Review of a minibinder against mannose-1-phosphate guanylyltransferase

The target was mannose-1-phosphate guanylyltransferase, or possibly one domain of it, with this sequence: MKPETTKRPWGSFTRFTNNEPSTVKILHIDKGEEFSLQYHTHRQEFWKILKGNPTVIVGDKTEYPKEGDEFTIIPHTNHRISAPNDDVSVLEISTGQFDEDDIVRIEDKYNR

The starting binder had this sequence: GEEVEIEYFSVEVPDEDGELVEVEFKVEEGENEITFTPLGPPLSISVILKAVESVLRRLEERKQ

Modelled complex:
């Protein structure tokens, strides 16, 4: 499988073509909680902030996004979302081959 | 077991070119997670976002 870039008069976009469906999740993170700092080896993730004021790590950057801000996380990219200020809801779209065990945790508050 | 409510939705949304596309989802609602599994051919992120928003609106209206 390889990405295809399509051009339009306004710019371009890239899509992945494969036989596997995408998985979309809405995740809720309670105030004071966080995901592990992690990456995936085969899947790409897209995040859109639905509610709250999270702290987001993608690669070597730390961001403080607001509702509506979006992130693309390609394979092998460290990422984490934390809810230090309020409850957070995030939309996650995973594309590529889905495997629940495709996760490498680097830092984990819960020592998993 | 685990308490997950399963429901199926079909919605029509415009794609990047304005063409209406039918998107069908299996929707699984758990404690801290709602999972949408598209049941058709692969879709662009923009189509998925529009379709998820449409399903969420229907779900929200039923709680009213």
């Amino acid at each position: 499988m390889k990405p295809e870039t399509t051009k339009r008069p306004w710019g371009s976009f890239t899509r992945f073509t494969n036989n596997e469906p995408s998985t979309v999740k809405i995740l809720h993170i309670d105030k004071g909680e966080e995901f592990s700092l992690q990456y995936h080896t085969h899947r790409q993730e897209f995040w859109k902030i639905l509610k709250g004021n999270p702290t987001v790590i993608v690669g070597d950057k730390t961001e403080y996004p607001k509702e509506g801000d979006e992130f693309t996380i390609i394979p092998h990219t460290n990422h984490r979302i934390s809810a230090p200020n309020d409850d957070v809801s995030v939309l996650e779209i995973s594309t590529g081959q889905f495997d629940e065990d495709d996760i490498v945790r680097i830092e984990d508050k819960y020592n998993r | 077991g685990e308490e997950v409510e399963i429901e199926y939705f079909s919605v029509e949304v415009p794609d990047e070119d304005g063409e209406l596309v039918e998107v069908e989802f299996k929707v699984e609602e758990g404690e801290n997670e709602i999972t949408f599994t598209p049941l058709g051919p692969p879709l662009s992120i923009s189509v998925i976002l529009k379709a998820v928003e449409s399903v969420l609106r229907r779900l929200e209206e039923r709680k009213q």

All structures were computer models, and every effect on binding was predicted from them rather than measured.

The first variant put arginine in place of Ile45 and leucine in place of Ile48 in the binder's helix, where the isoleucines had touched the target's Phe46 and Ile93, respectively. The pair was predicted to be helpful, and the variant became the parent for further swaps. The binder shifted, giving up a salt bridge from its Asp17 to the target's Arg8. Arg45 now lay against the target's Phe46 and Ile93, probably using its long hydrocarbon stem, while Leu48 reached the target's Val24.

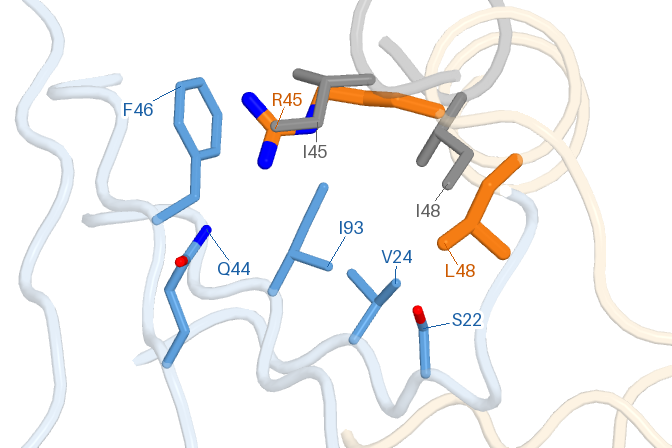
Arg45 and Leu48 replacing isoleucines near the target's Val24, Phe46 and Ile93, with old side chains gray, new ones orange and target residues blue. These views use one predicted model apiece and draw its polar contacts as dashes; the discussion ignores those that don't recur across predictions.

Next came tyrosine in place of Phe36 and threonine in place of Ser44. Phe36, on the binder's third strand, had made a backbone hydrogen bond to the target's Val24 and rested against its side chain. Ser44, in a loop, had grazed the target's Asn19. These swaps were expected to hurt badly, and the model could not place the binder reliably. Tyrosine's hydroxyl may have been unwelcome in a nonpolar contact.

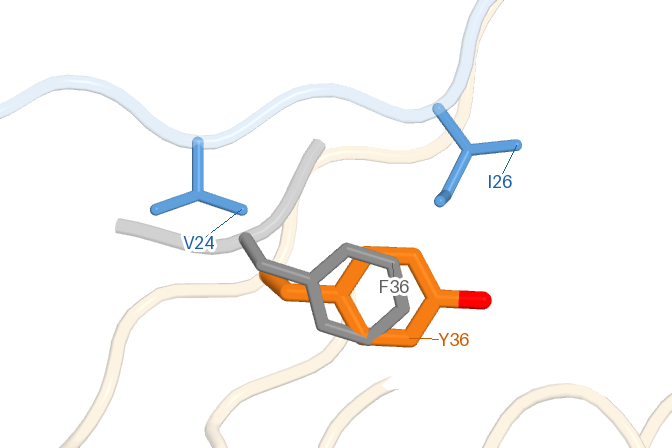
Tyrosine in place of Phe36, with the target's Val24 and Ile26.

Isoleucine in place of Thr35 changed a third-strand residue that leaned on the target's Lys25. The prediction was that it would hurt. Ile35 kept that contact, but the binder's Glu33 lost its salt bridge to the same lysine and its contact with the target's Leu27. The larger side chain may have disturbed the pairing in this parent.

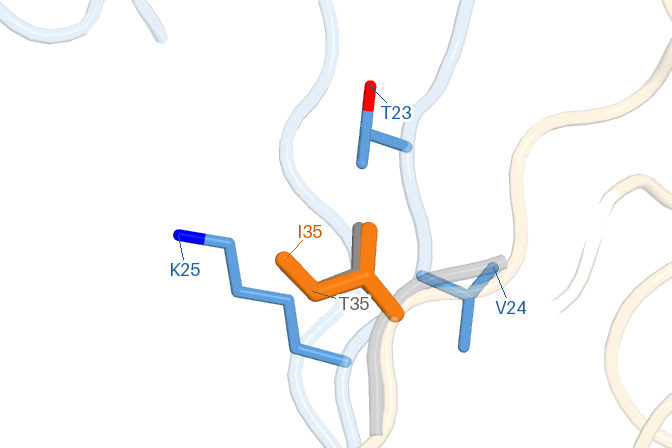
Isoleucine in place of Thr35, beside the target's Thr23, Val24 and Lys25.

Another variant combined alanine in place of Glu33, leucine in place of Pro42, tyrosine in place of Arg45 and phenylalanine in place of Leu49. On the target, Glu33 had touched Lys25 and Leu27, the loop's Pro42 had met Asn19 and Glu20, and the two helix residues had covered Phe46, Leu91 and Ile93. The set was predicted to be very harmful and yielded no dependable arrangement. Losing a salt bridge, loosening a loop and crowding the helix face were all possible causes.

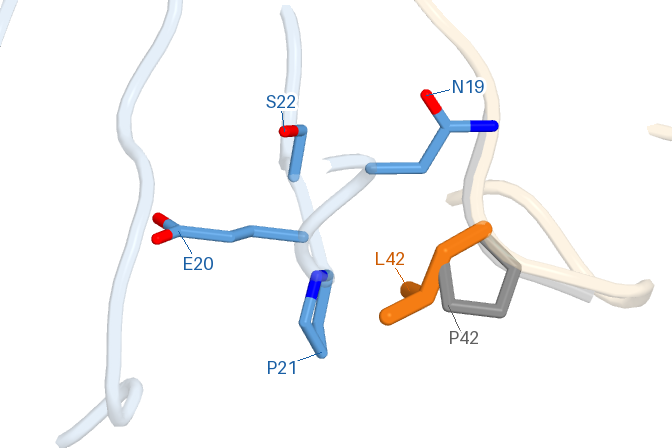
Leucine in place of Pro42, overlaid on the parent's pose, with the target's Asn19, Glu20, Pro21 and Ser22.

Arginine in place of Asn32 was tried with phenylalanine in place of Leu56. Asn32, in the loop before the third strand, had shared a backbone hydrogen bond with the target's His28, and Leu56, in the helix, had touched the target's Ile26. Together they were expected to help, and both were carried forward. Arg32 kept the backbone bond and added a salt bridge to the target's Asp30, while Phe56 spread across the target's Ile26, Leu50 and Ser89. The binder's Val52 also settled onto the target's Ile26 and Leu91. Either the charge pair or the wider nonpolar contact could have accounted for the gain.

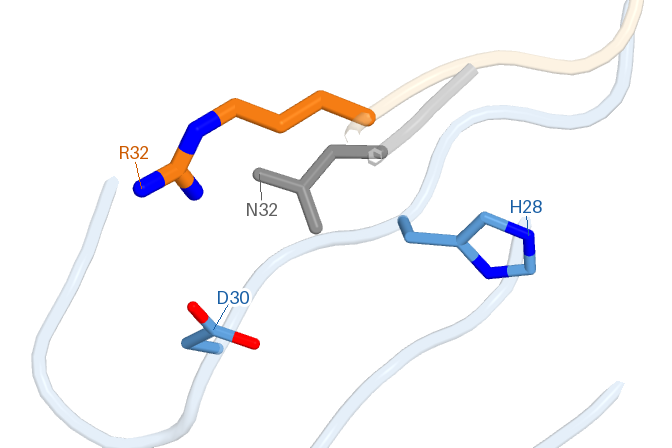
Arginine in place of Asn32, with the target's His28 and Asp30.

The following variant had lysine in place of Arg45, which touched the target's Phe46, and valine in place of Phe56, which covered the target's Ile26, Leu50 and Ser89. This was predicted to be harmless but no better, so the parent stayed. Lys45 touched the target's Phe46 and Ile93, much as arginine had earlier. Val56 only skimmed the target's Ile26, and the binder's Val52 lost its contacts. The contacts did not explain why this cost so little.

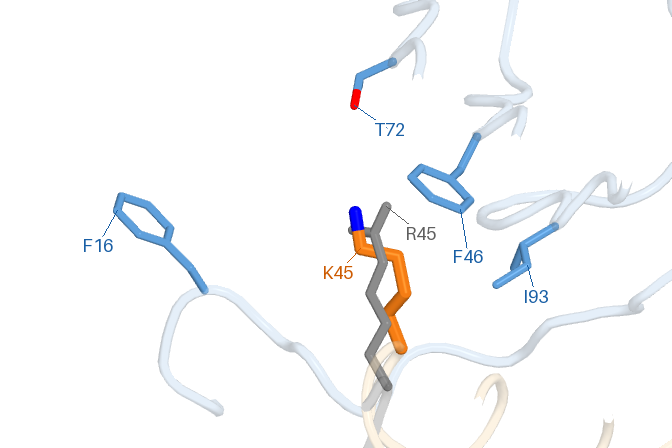
Lysine in place of Arg45, among the target's Phe16, Phe46, Thr72 and Ile93.

Threonine in place of Ile34 altered a third-strand residue that bonded through its backbone to the target's Ile26 and lay against the target's His28. The swap was predicted to be helpful and gave a new parent. Thr34 preserved the backbone bond and formed a hydrogen bond to the histidine. Threonine likely suited the site because it has a branched shape that favors strands and a hydroxyl for a polar neighbor.

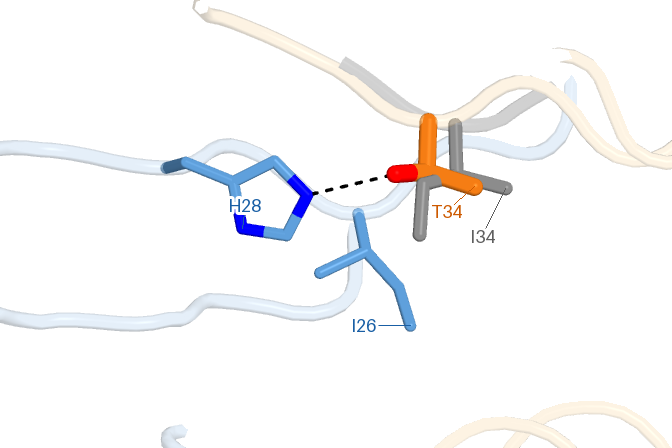
Threonine in place of Ile34, with the target's Ile26 and His28.

Tryptophan was then put in place of Phe56, whose ring by now touched the target's Ile26, Leu50, Lys51 and Ser89. It was expected to hurt. Trp56 no longer met the target's Lys51, and the binder's Arg57 lost a hydrogen bond to the backbone of the target's Leu50. The double ring may have been too bulky for the helix to sit as before.

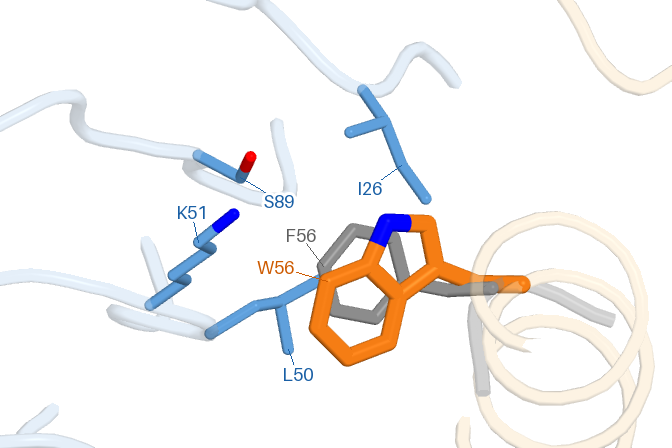
Tryptophan in place of Phe56, with the target's Ile26, Leu50, Lys51 and Ser89.

Aspartate in place of Arg32 came with methionine in place of Phe56. The arginine's steady contact in this parent was its backbone bond to the target's His28, and the ring covered the patch around the target's Leu50. The predicted effect was severely harmful. Asp32 kept the backbone bond but sat near the target's Asp30, where like charges would repel. Met56 touched only the target's Ile26, and the shifted binder lost its Thr34 hydrogen bond to the target's His28. Both swaps may have contributed.

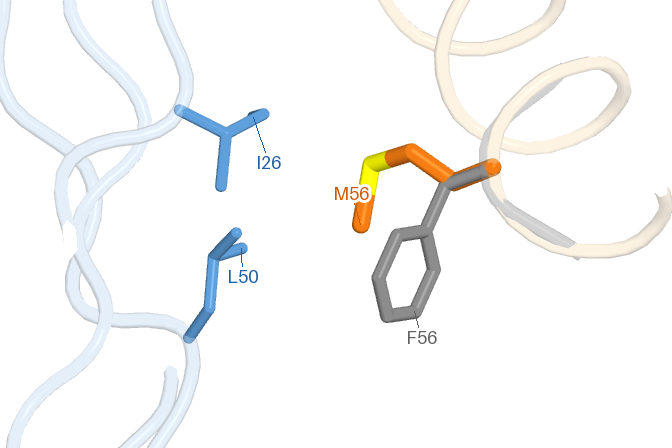
Methionine in place of Phe56, with the parent overlaid on the new pose, near the target's Ile26 and Leu50.

Threonine in place of Ser44 was tested alone, at a loop position that now had no lasting contact with the target. It was predicted to be harmless and was not kept. Thr44 made no lasting contact either. This pointed to Tyr36 as the likelier problem in their earlier pairing, although the parent had since changed.

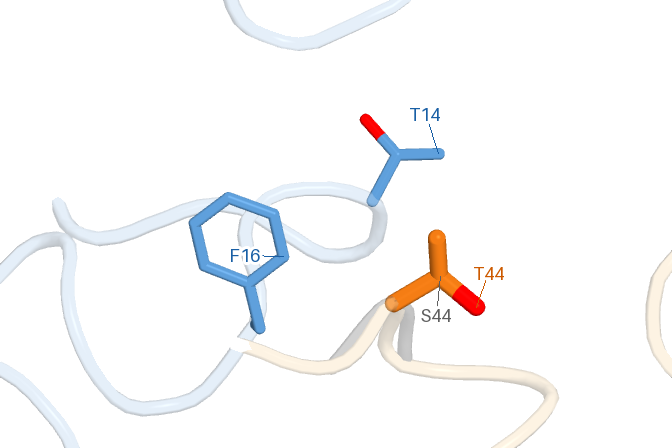
Threonine in place of Ser44, with the parent overlaid on the new pose, and the target's Thr14 and Phe16.

A further variant placed glycine at the binder's Arg32, the backbone partner of the target's His28, and leucine at its Phe56, which lay over the target's Ile26 and Leu50. The two were expected to hurt considerably, and the binder's position became uncertain. Leucine had served at 56 in earlier parents, so glycine, which could have loosened the entry to the strand, was a reasonable but unproven suspect.

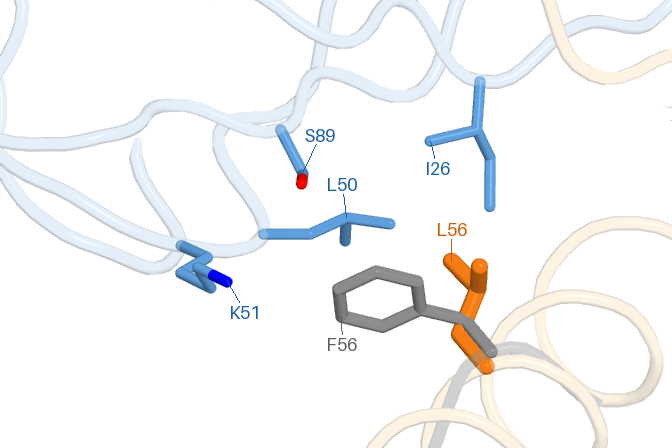
Leucine in place of Phe56, overlaid on the parent's pose, with the target's Ile26, Leu50, Lys51 and Ser89.

Phenylalanine in place of Leu49 and tryptophan in place of Glu53 both fell in the helix. Leu49 had touched the target's Phe46, Leu91 and Ile93, while Glu53 had formed a salt bridge with the target's Lys48 and rested on its Leu50. The combination was predicted to be very harmful. Phe49 added a contact with the target's Lys48, and Trp53 still touched its Leu50, but the salt bridge was gone. The binder moved and lost the hydrogen bonds from its Thr34 side chain and Arg57, suggesting that the added bulk had displaced the helix.

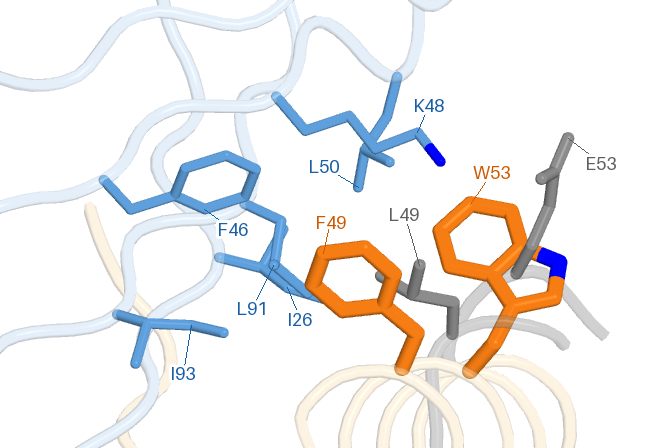
Phe49 and Trp53 replacing leucine and glutamate, with the target's Ile26, Phe46, Lys48, Leu50, Leu91 and Ile93.

Arginine in place of Glu60 reversed a charge near the end of the helix, where the glutamate had paired with the target's Lys51. This single swap was expected to hurt greatly. Arg60 found no steady partner, and as the binder shifted, its Glu53 also lost the salt bridge to the target's Lys48. The two glutamates had probably held the helix against these lysines, which would repel an arginine.

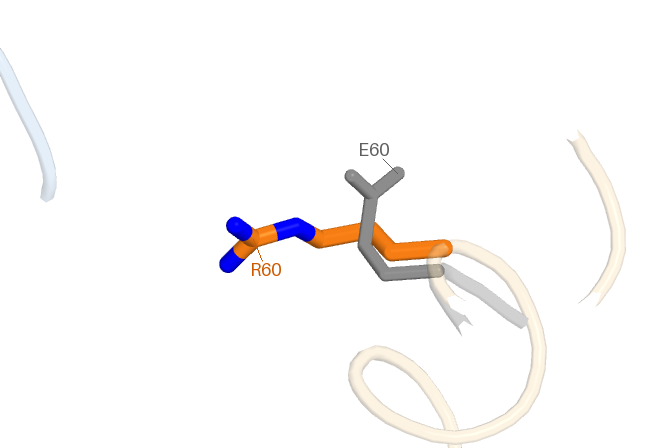
Arginine in place of Glu60, with the parent overlaid on the new pose and no target residue close enough to be drawn.

Then came threonine in place of Glu22, proline in place of Glu31, isoleucine in place of Thr35 and alanine in place of Leu49. Glu22, on the second strand, had no steady target contact. Glu31, in a loop, brushed the target's His28, Thr35 brushed its Val24 and Lys25, and Leu49 sat on its Phe46, Leu91 and Ile93. The set was predicted to be helpful, and all four swaps entered the parent, including the Ile35 that had been unfavorable alone in an earlier one. Ala49 only grazed leucine's partners, the other three changed little in their contacts, and the binder's Leu48 gained the target's Pro21. Proline may have stiffened the loop, or alanine eased the helix's fit, but the contacts gave no clear explanation.

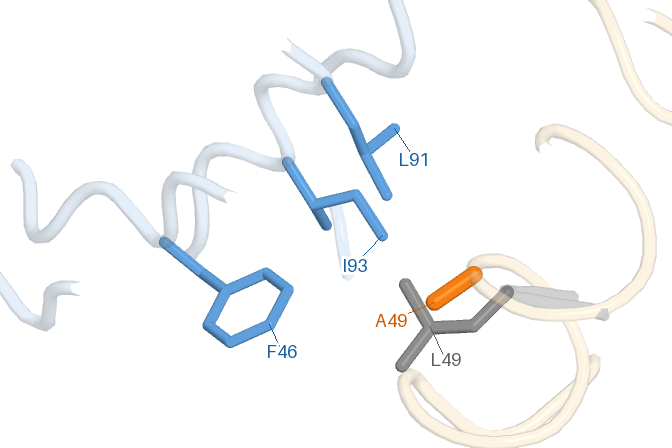
Alanine in place of Leu49, with the target's Phe46, Leu91 and Ile93.

Glutamate in place of Ser54 changed a helix residue with no regular partner on the target. The swap was predicted to be harmless, without benefit, and the parent was retained. Glu54 also stayed clear of the target, which probably explained the lack of effect, though the binder's Arg57 lost its hydrogen bond.

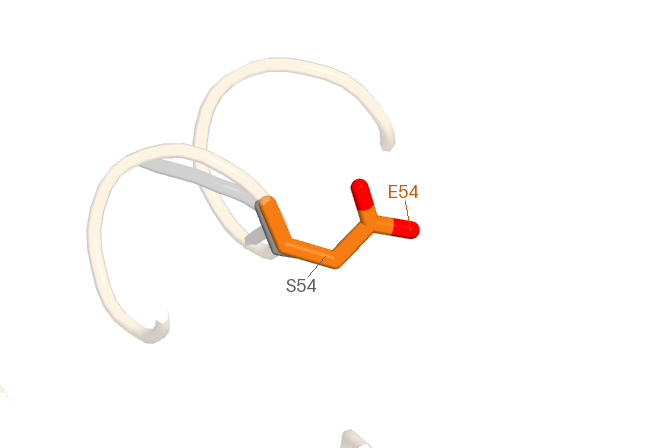
Glutamate in place of Ser54, with no target residue near enough to be shown.

Aspartate in place of Pro31 was combined with leucine in place of Phe36, isoleucine in place of Leu48 and leucine in place of Phe56. On the target, Pro31 had skimmed His28, Phe36 had covered Val24 and Ile26, Leu48 had touched Pro21, and Phe56 had spanned Ile26, Leu50, Lys51 and Ser89. The variant was expected to hurt badly and had no trustworthy placement. Removing both rings from around the target's Ile26 was one plausible cause.

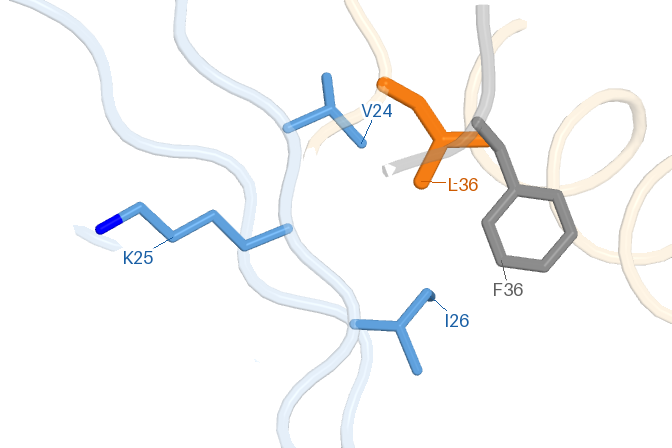
Leucine in place of Phe36, with the target's Val24, Lys25 and Ile26.

Phenylalanine in place of Arg32 and valine in place of Thr34 were joined by isoleucine in place of both Leu43 and Val52. Arg32 and Thr34 had hydrogen-bonded to the target's His28, the loop's Leu43 had grazed its Pro21, and Val52 had touched its Ile26 and Leu91. These swaps were predicted to be strongly harmful, leaving the model unsure where the binder sat. Valine lacks threonine's hydroxyl, but that loss could not be separated from the other changes.

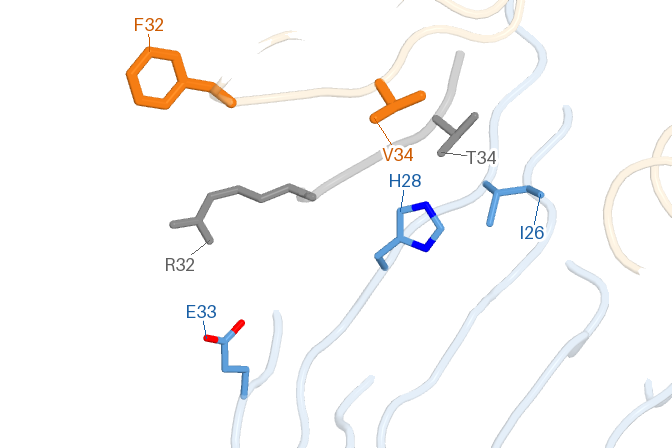
Val34 and Phe32 replacing threonine and arginine, overlaid on the parent's pose, with the target's Ile26, His28 and Glu33.

The best design was the parent that gained Thr22, Pro31, Ile35 and Ala49, on top of Arg32, Thr34, Arg45, Leu48 and Phe56. It was predicted to bind far better than the start, with a confidently modelled interface, and had this sequence: GEEVEIEYFSVEVPDEDGELVTVEFKVEEGPRETIFTPLGPPLSRSVLAKAVESVFRRLEERKQ

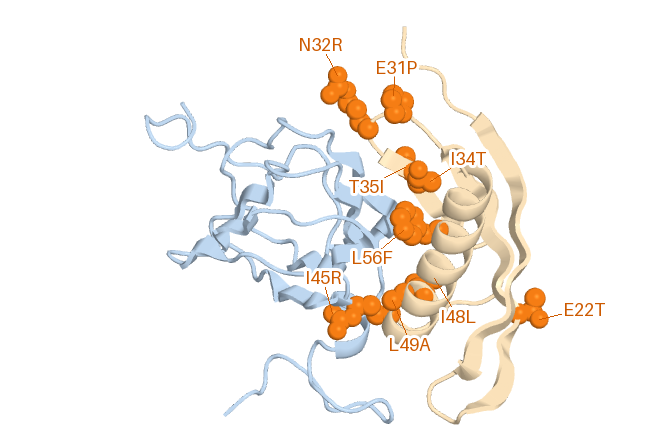
The whole final complex, with the target pale blue, the binder pale orange and side chains that differ from the start as orange spheres.

The predictions favored a binder that paired its backbone at 32, 34 and 36 with the target's His28, Ile26 and Val24. Along that stretch they favored threonine at 34 for its hydrogen bond to the target's His28, glutamate at 33 facing the target's Lys25, and phenylalanine at 36 over the target's Val24 and Ile26. Arginine suited 32, while aspartate, glycine and phenylalanine there appeared only in much poorer combinations.

In the binder's helix, the predictions favored a long, positively charged side chain at 45 across the target's Phe46 and Ile93, leucine at 48 by its Pro21, and valine at 52 on its Ile26 and Leu91. Alanine sufficed at 49. Phenylalanine at 56 covered the patch around the target's Leu50, although valine was tolerated alongside Lys45, and Arg57 bonded to that leucine's backbone. Glutamates at 53 and 60 matched the target's Lys48 and Lys51. The clearest things to avoid were arginine at 60 and tryptophan at 56, each predicted to be harmful alone. Evidence from combined swaps also argued against an aromatic ring at 49 or 53 and against replacing the phenylalanine at 36.